Student: The target is ribonuclease III from Euryarchaeota: MQEDTDRQAAIRRFLGRPEIGRAHVPAASLAWYDAALTHRSYAHEQGDSGQYPDNERLEFLGDRVLNLVVAEILFRGSGDPEGILSARMEFARNQNLAAMIATAGIGFTDMIRVGCRQEKTPGIIAGALEAFIAALYLDAGLESAKNMVYSLFSDDILNYSTEKNYKKELQEYLQKREMPLPVYELVERDGDDHAPVFSYVVAVGDIPLGRGRGKNKGEATQEAARAALKQVKKSGGPP

The starting nanobody is: DVQLVESGGGLVQPGGSLRLSCAASESLISIFPMAWYRQGPGEQRELVAVIFLDGSTNYADSVKGRFTISRDNAKNMVYLLMSNLRPEDTAVYYCNRTRGGPWGQGTQVTVSS

Computed backbone of the complex, before any changes:
Amino acid sequence: MQEDTDRQAAIRRFLGRPEIGRAHVPAASLAWYDAALTHRSYAHEQGDSGQYPDNERLEFLGDRVLNLVVAEILFRGSGDPEGILSARMEFARNQNLAAMIATAGIGFTDMIRVGCRQEKTPGIIAGALEAFIAALYLDAGLESAKNMVYSLFSDDILNYSTEKNYKKELQEYLQKREMPLPVYELVERDGDDHAPVFSYVVAVGDIPLGRGRGKNKGEATQEAARAALKQVKKSGGPP
Amino acid sequence: DVQLVESGGGLVQPGGSLRLSCAASESLISIFPMAWYRQGPGEQRELVAVIFLDGSTNYADSVKGRFTISRDNAKNMVYLLMSNLRPEDTAVYYCNRTRGGPWGQGTQVTVSS
């Protein structure tokens, strides 16, 4: 009785976060959220009283809802061609959900119930998140589920992918206009050996388009490409 | 590179009102839910209001019914109208995306008799 009351209060407190806004849900909806946060290892430990649903069916539904919303975030956040969008989506889904929720610092992982010998692995955390998204979808509809995902994850999804694509985006921009490939050159190395700063310039032909700085070649060349993209889009193309 | 500039803070008496403003880039406001946060003396930063892409809003319980978040996409502005202010609302207020990122200087709101 007291444990059920404390758990329900914790779930309601989490649902009351402004990213979600569902503090006052009926008991039937609360059952969806409770099931979403219950791993099969915990449900299995309850034995023949194991009338507790685990989160696996909700995970199935939530996987599809999450796929839709991540695809929408990527589509709206860039002009990338389909192949790049598919690769970015696969990476976001496969590698980072548990890390994104942990970085959000919102206490989600603490609400997941697992069996006494079960460690909360990244897979279990990601599955519980998908199941929770399904519960929100069933409780409050697609727009509420989308609002939560956008609020918690859109920045992480877009920023990760943006870092890796500036050099590729510049190359594609230039190729579409039948221009020469970009060339990256180190023009300056500053700082101490323990904290070096590299400066790169990207040029097309002999015309410099952008300069970038970073702690290594990869970072500096991405920033150079980023600057070049801003310049060529602002002026309608390289001079 | 996201630029966020908060303004509109000041000293007010309990029961008073203020409107905070946030100038944001067009690319930011068009694809991210926007939020207001606050940080009181010795406290952690608290998310107090969210406006989503579909125009819906949510609020922390401590400010519900007293604060209103809104935006003007044509001017690239996000607002927080604060009414019936209490001493507990004293804080530095910040505008950002819902997951944050680089923070601006914020705008100080002080509610004191």

All structures and binding outcomes here are computed, not measured.

The first mutant makes the binder replacements R97E and R99H in CDR3. R97 forms a salt bridge with target D155, while R99 forms one with D156, touches L152 and hydrogen-bonds to its backbone. What happens?

Tutor: The pair is expected to hurt greatly, and no reliable pose emerges. Placing glutamate near acidic residues while removing both arginines may be unfavorable.

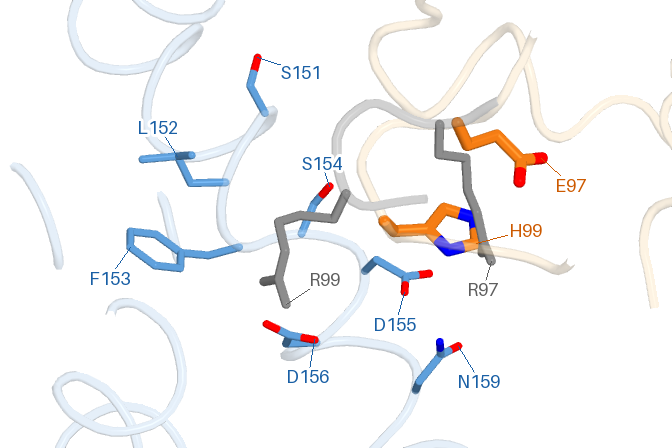
R97E and R99H on the earlier pose near target L152, D155 and D156, with old side chains gray, new ones orange and target residues blue. Here and below, any dashes link polar atoms that lie close in one sampled model; a bond that most other predictions lack is treated as absent in the text.

Student: What about N58L with R97Y? Besides R97's bridge to target D155, this affects CDR2's N58, which touches target P18 and hydrogen-bonds to its backbone.

Tutor: Together they are expected to hurt badly. The binder cannot be placed with confidence, so contacts cannot tell us which is responsible.

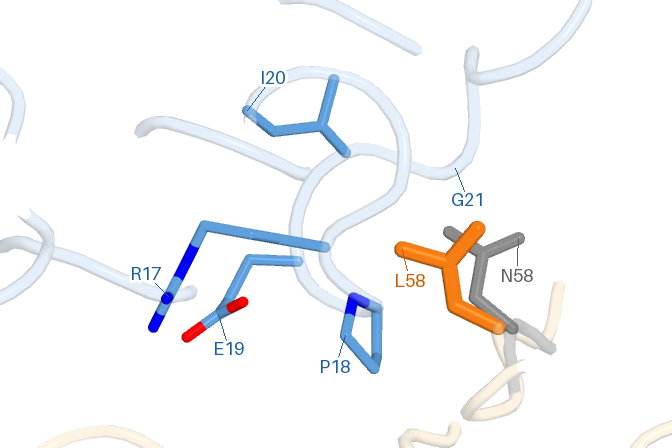
N58L on the earlier pose, near target P18 and G21.

Student: And L53W with R99L? L53, in CDR2, rests against target Y150, and R99 engages target L152 and D156.

Tutor: Expect them to hurt severely. The pose is uncertain; crowding at Y150 and losing the D156 bridge are both possible causes.

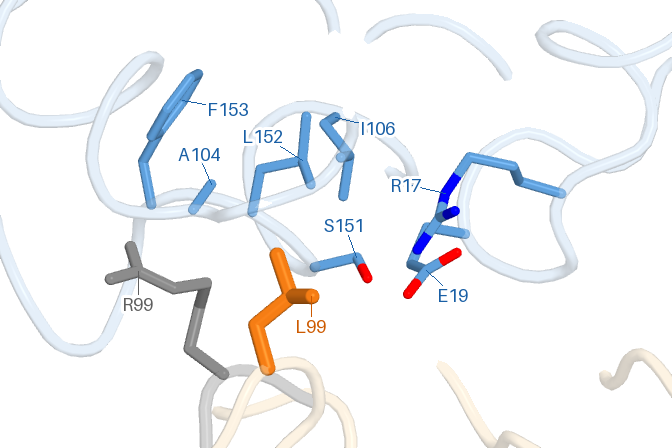
R99L near target A104 and L152.

Student: Next come F32H and D54N. F32, in CDR1, lies against target S154 and D155, while D54, in CDR2, sits near the similarly charged target E143.

Tutor: This pair is expected to help, and it becomes the incumbent. H32 keeps both contacts and adds a hydrogen bond to S154, while N54 hydrogen-bonds to E143. Binder I31 and R97 also gain packing against target L158 and D155, respectively. Better polar matching is plausible, though this mutant cannot separate the replacements.

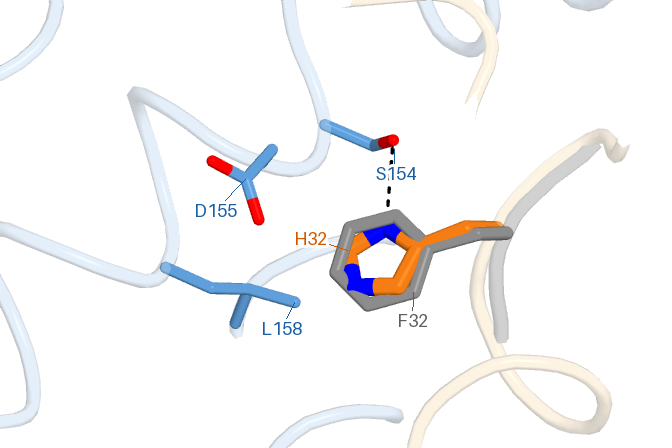
F32H near target S154 and D155.

Student: In the incumbent, CDR2's F52 contacts target N147 and S151. How does F52W fare?

Tutor: It is expected to hurt a great deal. No dependable pose results, perhaps because the larger ring does not fit against that helix.

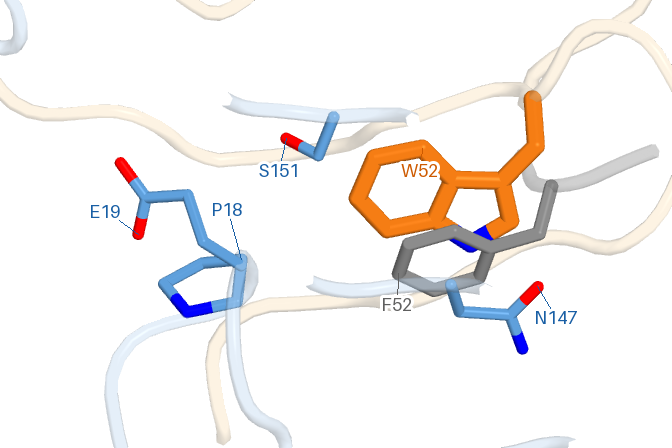
F52W near target E19, N147 and S151.

Student: What about N58G? N58 hydrogen-bonds to the backbone of target P18 and packs against P18 and G21.

Tutor: That is expected to help greatly, so it joins the incumbent. G58 only grazes those residues, and binder N54 loses its bond to target E143. Contacts alone do not explain the gain; removing the side chain may let the target loop sit more comfortably.

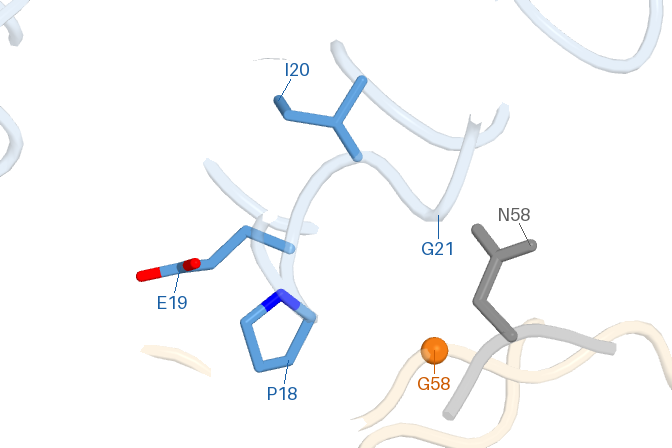
N58G beside target P18 and G21.

Student: Now take H32N with N54K. H32 touches target S154 and D155, hydrogen-bonding to the former, and N54 now hydrogen-bonds to target N147.

Tutor: The combination is expected to hurt. N32 keeps the hydrogen bond but loses the packing, K54 trades its bond for contact with target E143, and binder S30 loses a backbone bond to target R76. The histidine ring may matter, but either replacement could be responsible.

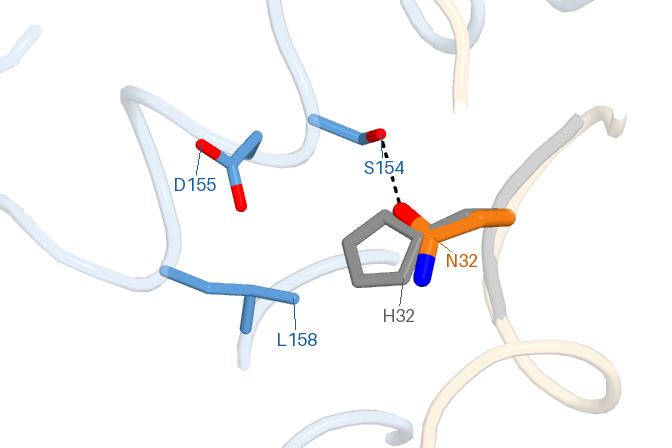
H32N near target S154 and D155.

Student: I31, in CDR1, touches target R76, G77 and L158. What does I31V do?

Tutor: It is expected to hurt. Valine retains R76 and G77 but no longer reaches L158, suggesting that isoleucine's extra carbon makes a useful hydrophobic contact.

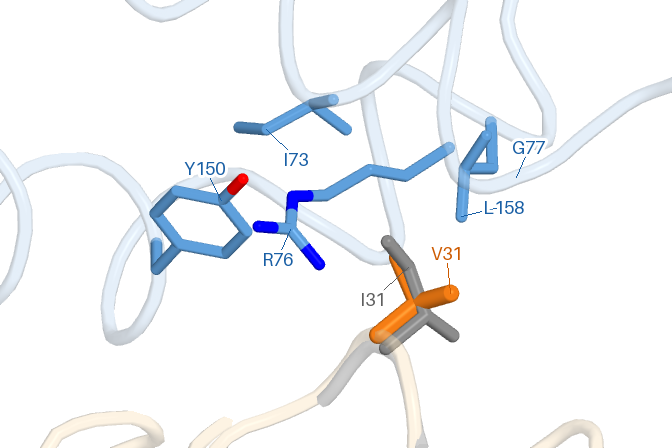
I31V near target R76, G77 and L158.

Student: And G58A, where glycine just brushes target P18 and G21?

Tutor: Alanine is expected to hurt sharply, leaving no trustworthy pose. Since the larger asparagine allows a pose, size alone is an incomplete explanation; glycine's backbone freedom may also count.

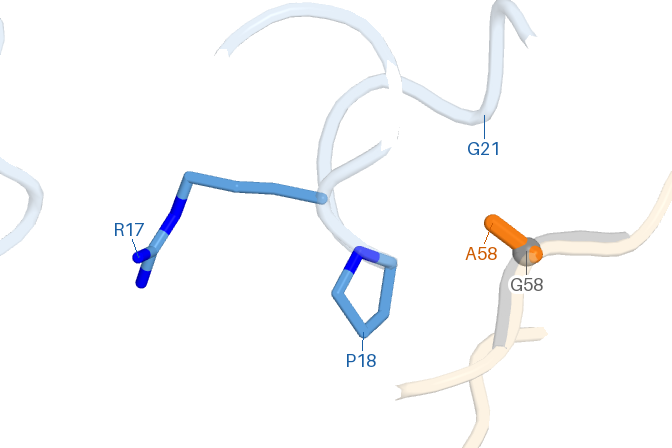
G58A on the earlier pose, beside target P18 and G21.

Student: How about S30Y with F52M? CDR1's S30 bonds through its backbone to target R76, and F52 now contacts target E19, I20, N147 and S151.

Tutor: These are expected to hurt. Y30 preserves the backbone bond, but M52 loses I20, and binder S56 loses a hydrogen bond to target N147. Methionine may fill the space less well than a flat ring, although its effect is not isolated.

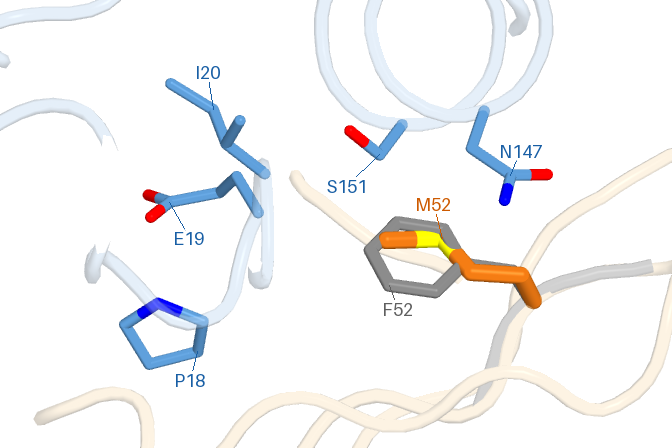
F52M near target E19, I20 and N147, with the old binder laid onto the new pose.

Student: What of F52Y with N54G? F52 has those same contacts, and N54 hydrogen-bonds to target N147.

Tutor: They are expected to hurt heavily. Y52 hydrogen-bonds to target P18's backbone but keeps only its N147 packing, and G54's backbone bonds to target E143. Binder H32, R97 and T98 lose interactions with target S154, D155 and S151, respectively. The new bonds may come at the price of shifting the interface.

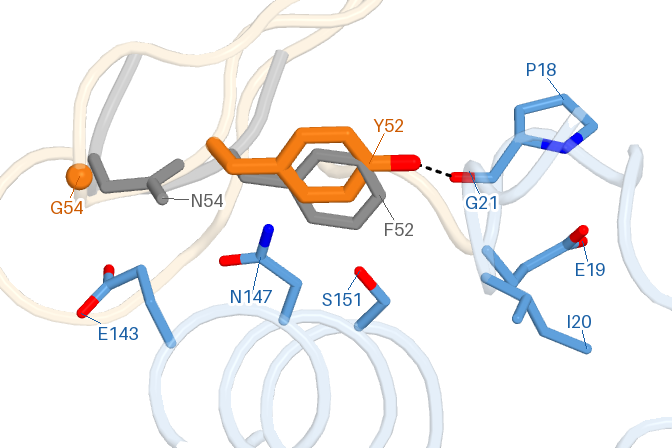
F52Y and N54G near target P18, E143 and N147.

Student: V50, in CDR2, rests on target P18. What happens with V50Y?

Tutor: Expect it to hurt greatly. The binder has no convincing placement, possibly because tyrosine is too bulky beside the proline.

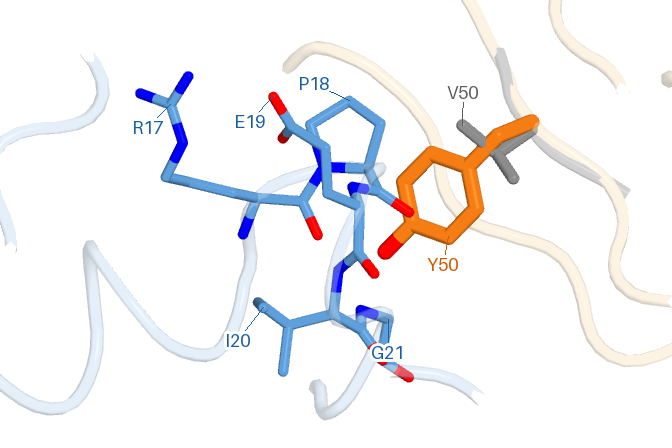
V50Y on the earlier pose, near target P18.

Student: Does the reversal N54D matter, given N54's hydrogen bond to target N147?

Tutor: It is expected to make little difference, and the incumbent keeps N54. Aspartate also bonds to N147, despite the nearby negative charge of target E143. This hints that F32H drives the earlier paired gain, though the background now differs.

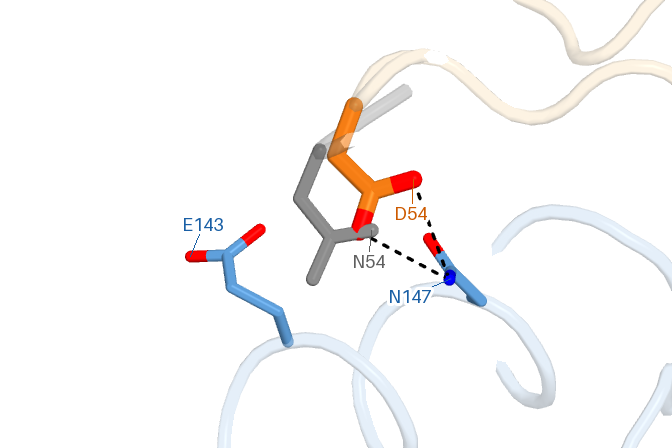
N54D near target E143 and N147.

Student: And V50F with Y59N? V50 contacts target P18, while CDR2's Y59 only skims target G16 and P18.

Tutor: This mutant is expected to hurt badly, and its pose is unresolved. Crowding by a ring at position 50 would fit the V50Y result, although Y59N may contribute.

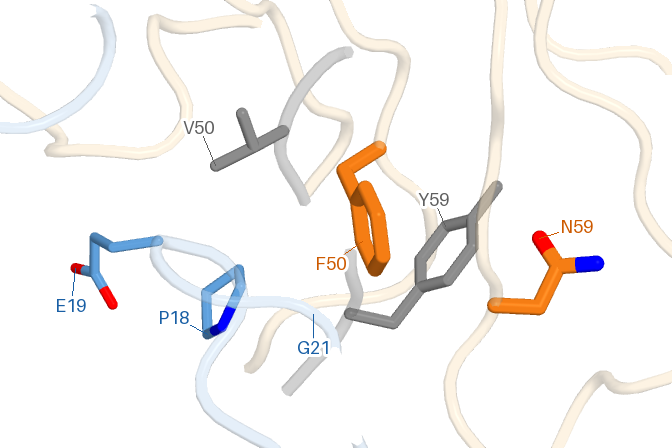
V50F and Y59N near target P18, E19 and G21.

Student: R97 both packs against target D155 and forms a salt bridge with it. How does R97I do?

Tutor: It is expected to help, and the incumbent takes it on. I97 still packs against D155, so the bridge appears dispensable. A compact, branched side chain may fit more readily than arginine, or than the glutamate and tyrosine in the earlier pairs.

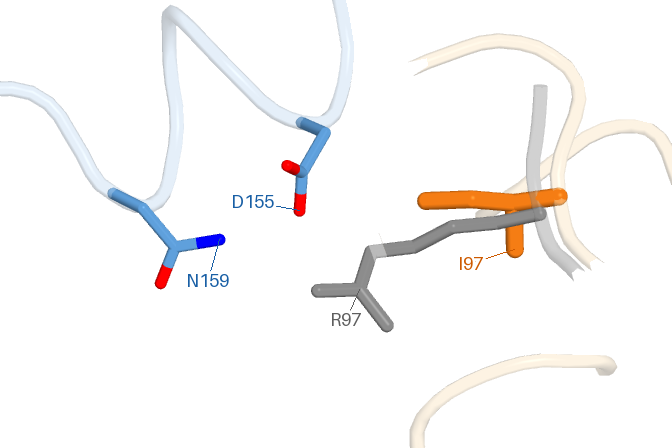
R97I near target D155 and N159.

Student: What about V50W, at the valine touching target P18?

Tutor: Tryptophan is expected to hurt severely. As with the other aromatic replacements here, no credible pose appears, suggesting limited room.

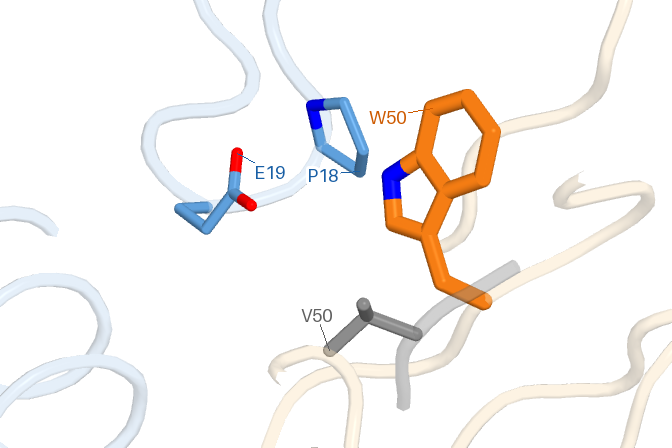
V50W near target P18 and E19.

Student: T98, in CDR3, touches target S151 and hydrogen-bonds to its backbone. What follows from T98P?

Tutor: It is expected to hurt a great deal. P98 keeps the contact but loses the bond, and binder F52 loses contact with target G21. Proline has neither a hydroxyl nor a backbone NH to donate a hydrogen bond, and it may also distort the loop.

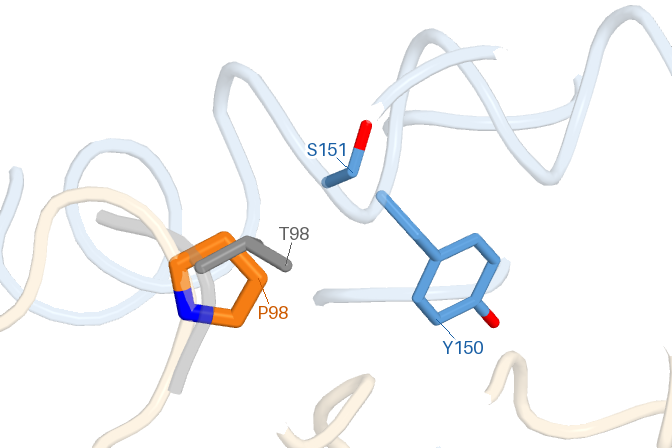
T98P near target Y150 and S151.

Student: Which design comes out best overall?

Tutor: The incumbent carrying F32H, D54N, N58G and R97I, which together are expected to help greatly relative to the start: DVQLVESGGGLVQPGGSLRLSCAASESLISIHPMAWYRQGPGEQRELVAVIFLNGSTGYADSVKGRFTISRDNAKNMVYLLMSNLRPEDTAVYYCNITRGGPWGQGTQVTVSS

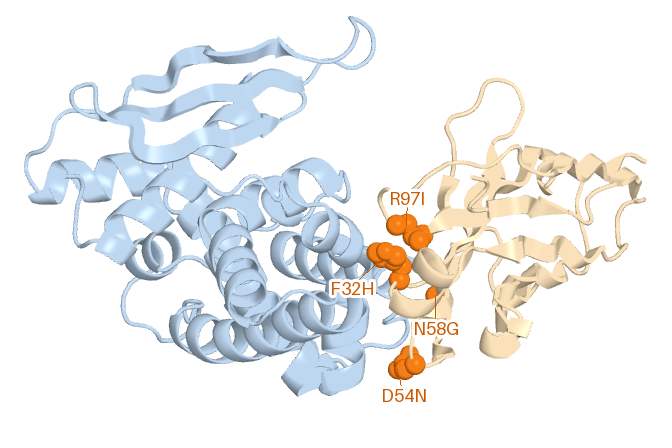
The final complex, with the target pale blue, the binder pale orange and side chains differing from the start as orange spheres.

Student: So what does this target want from a binder?

Tutor: The predictions favor a close fit without extra bulk at the target loop from P18 to G21. On the binder, that means glycine at 58, a small hydrophobic valine at 50 alongside framework L47, and phenylalanine at 52, spanning from that loop to target N147 and S151.

Along the target's helices, they favor binder I31 reaching target L158, histidine at 32 combining packing with a hydrogen bond to target S154, and isoleucine at 97 against target D155. Binder T98 and R99 supply hydrogen bonds to the target backbone, and R99 adds a salt bridge to target D156, though it is only ever replaced in pairs. Binder P33 and L53 cover target Y150, S56 bonds to target N147, and position 54 accepts asparagine or aspartate.

The predictions argue against aromatic rings at binder position 50, enlarging F52, adding a side chain at 58, shortening I31 and placing proline at 98.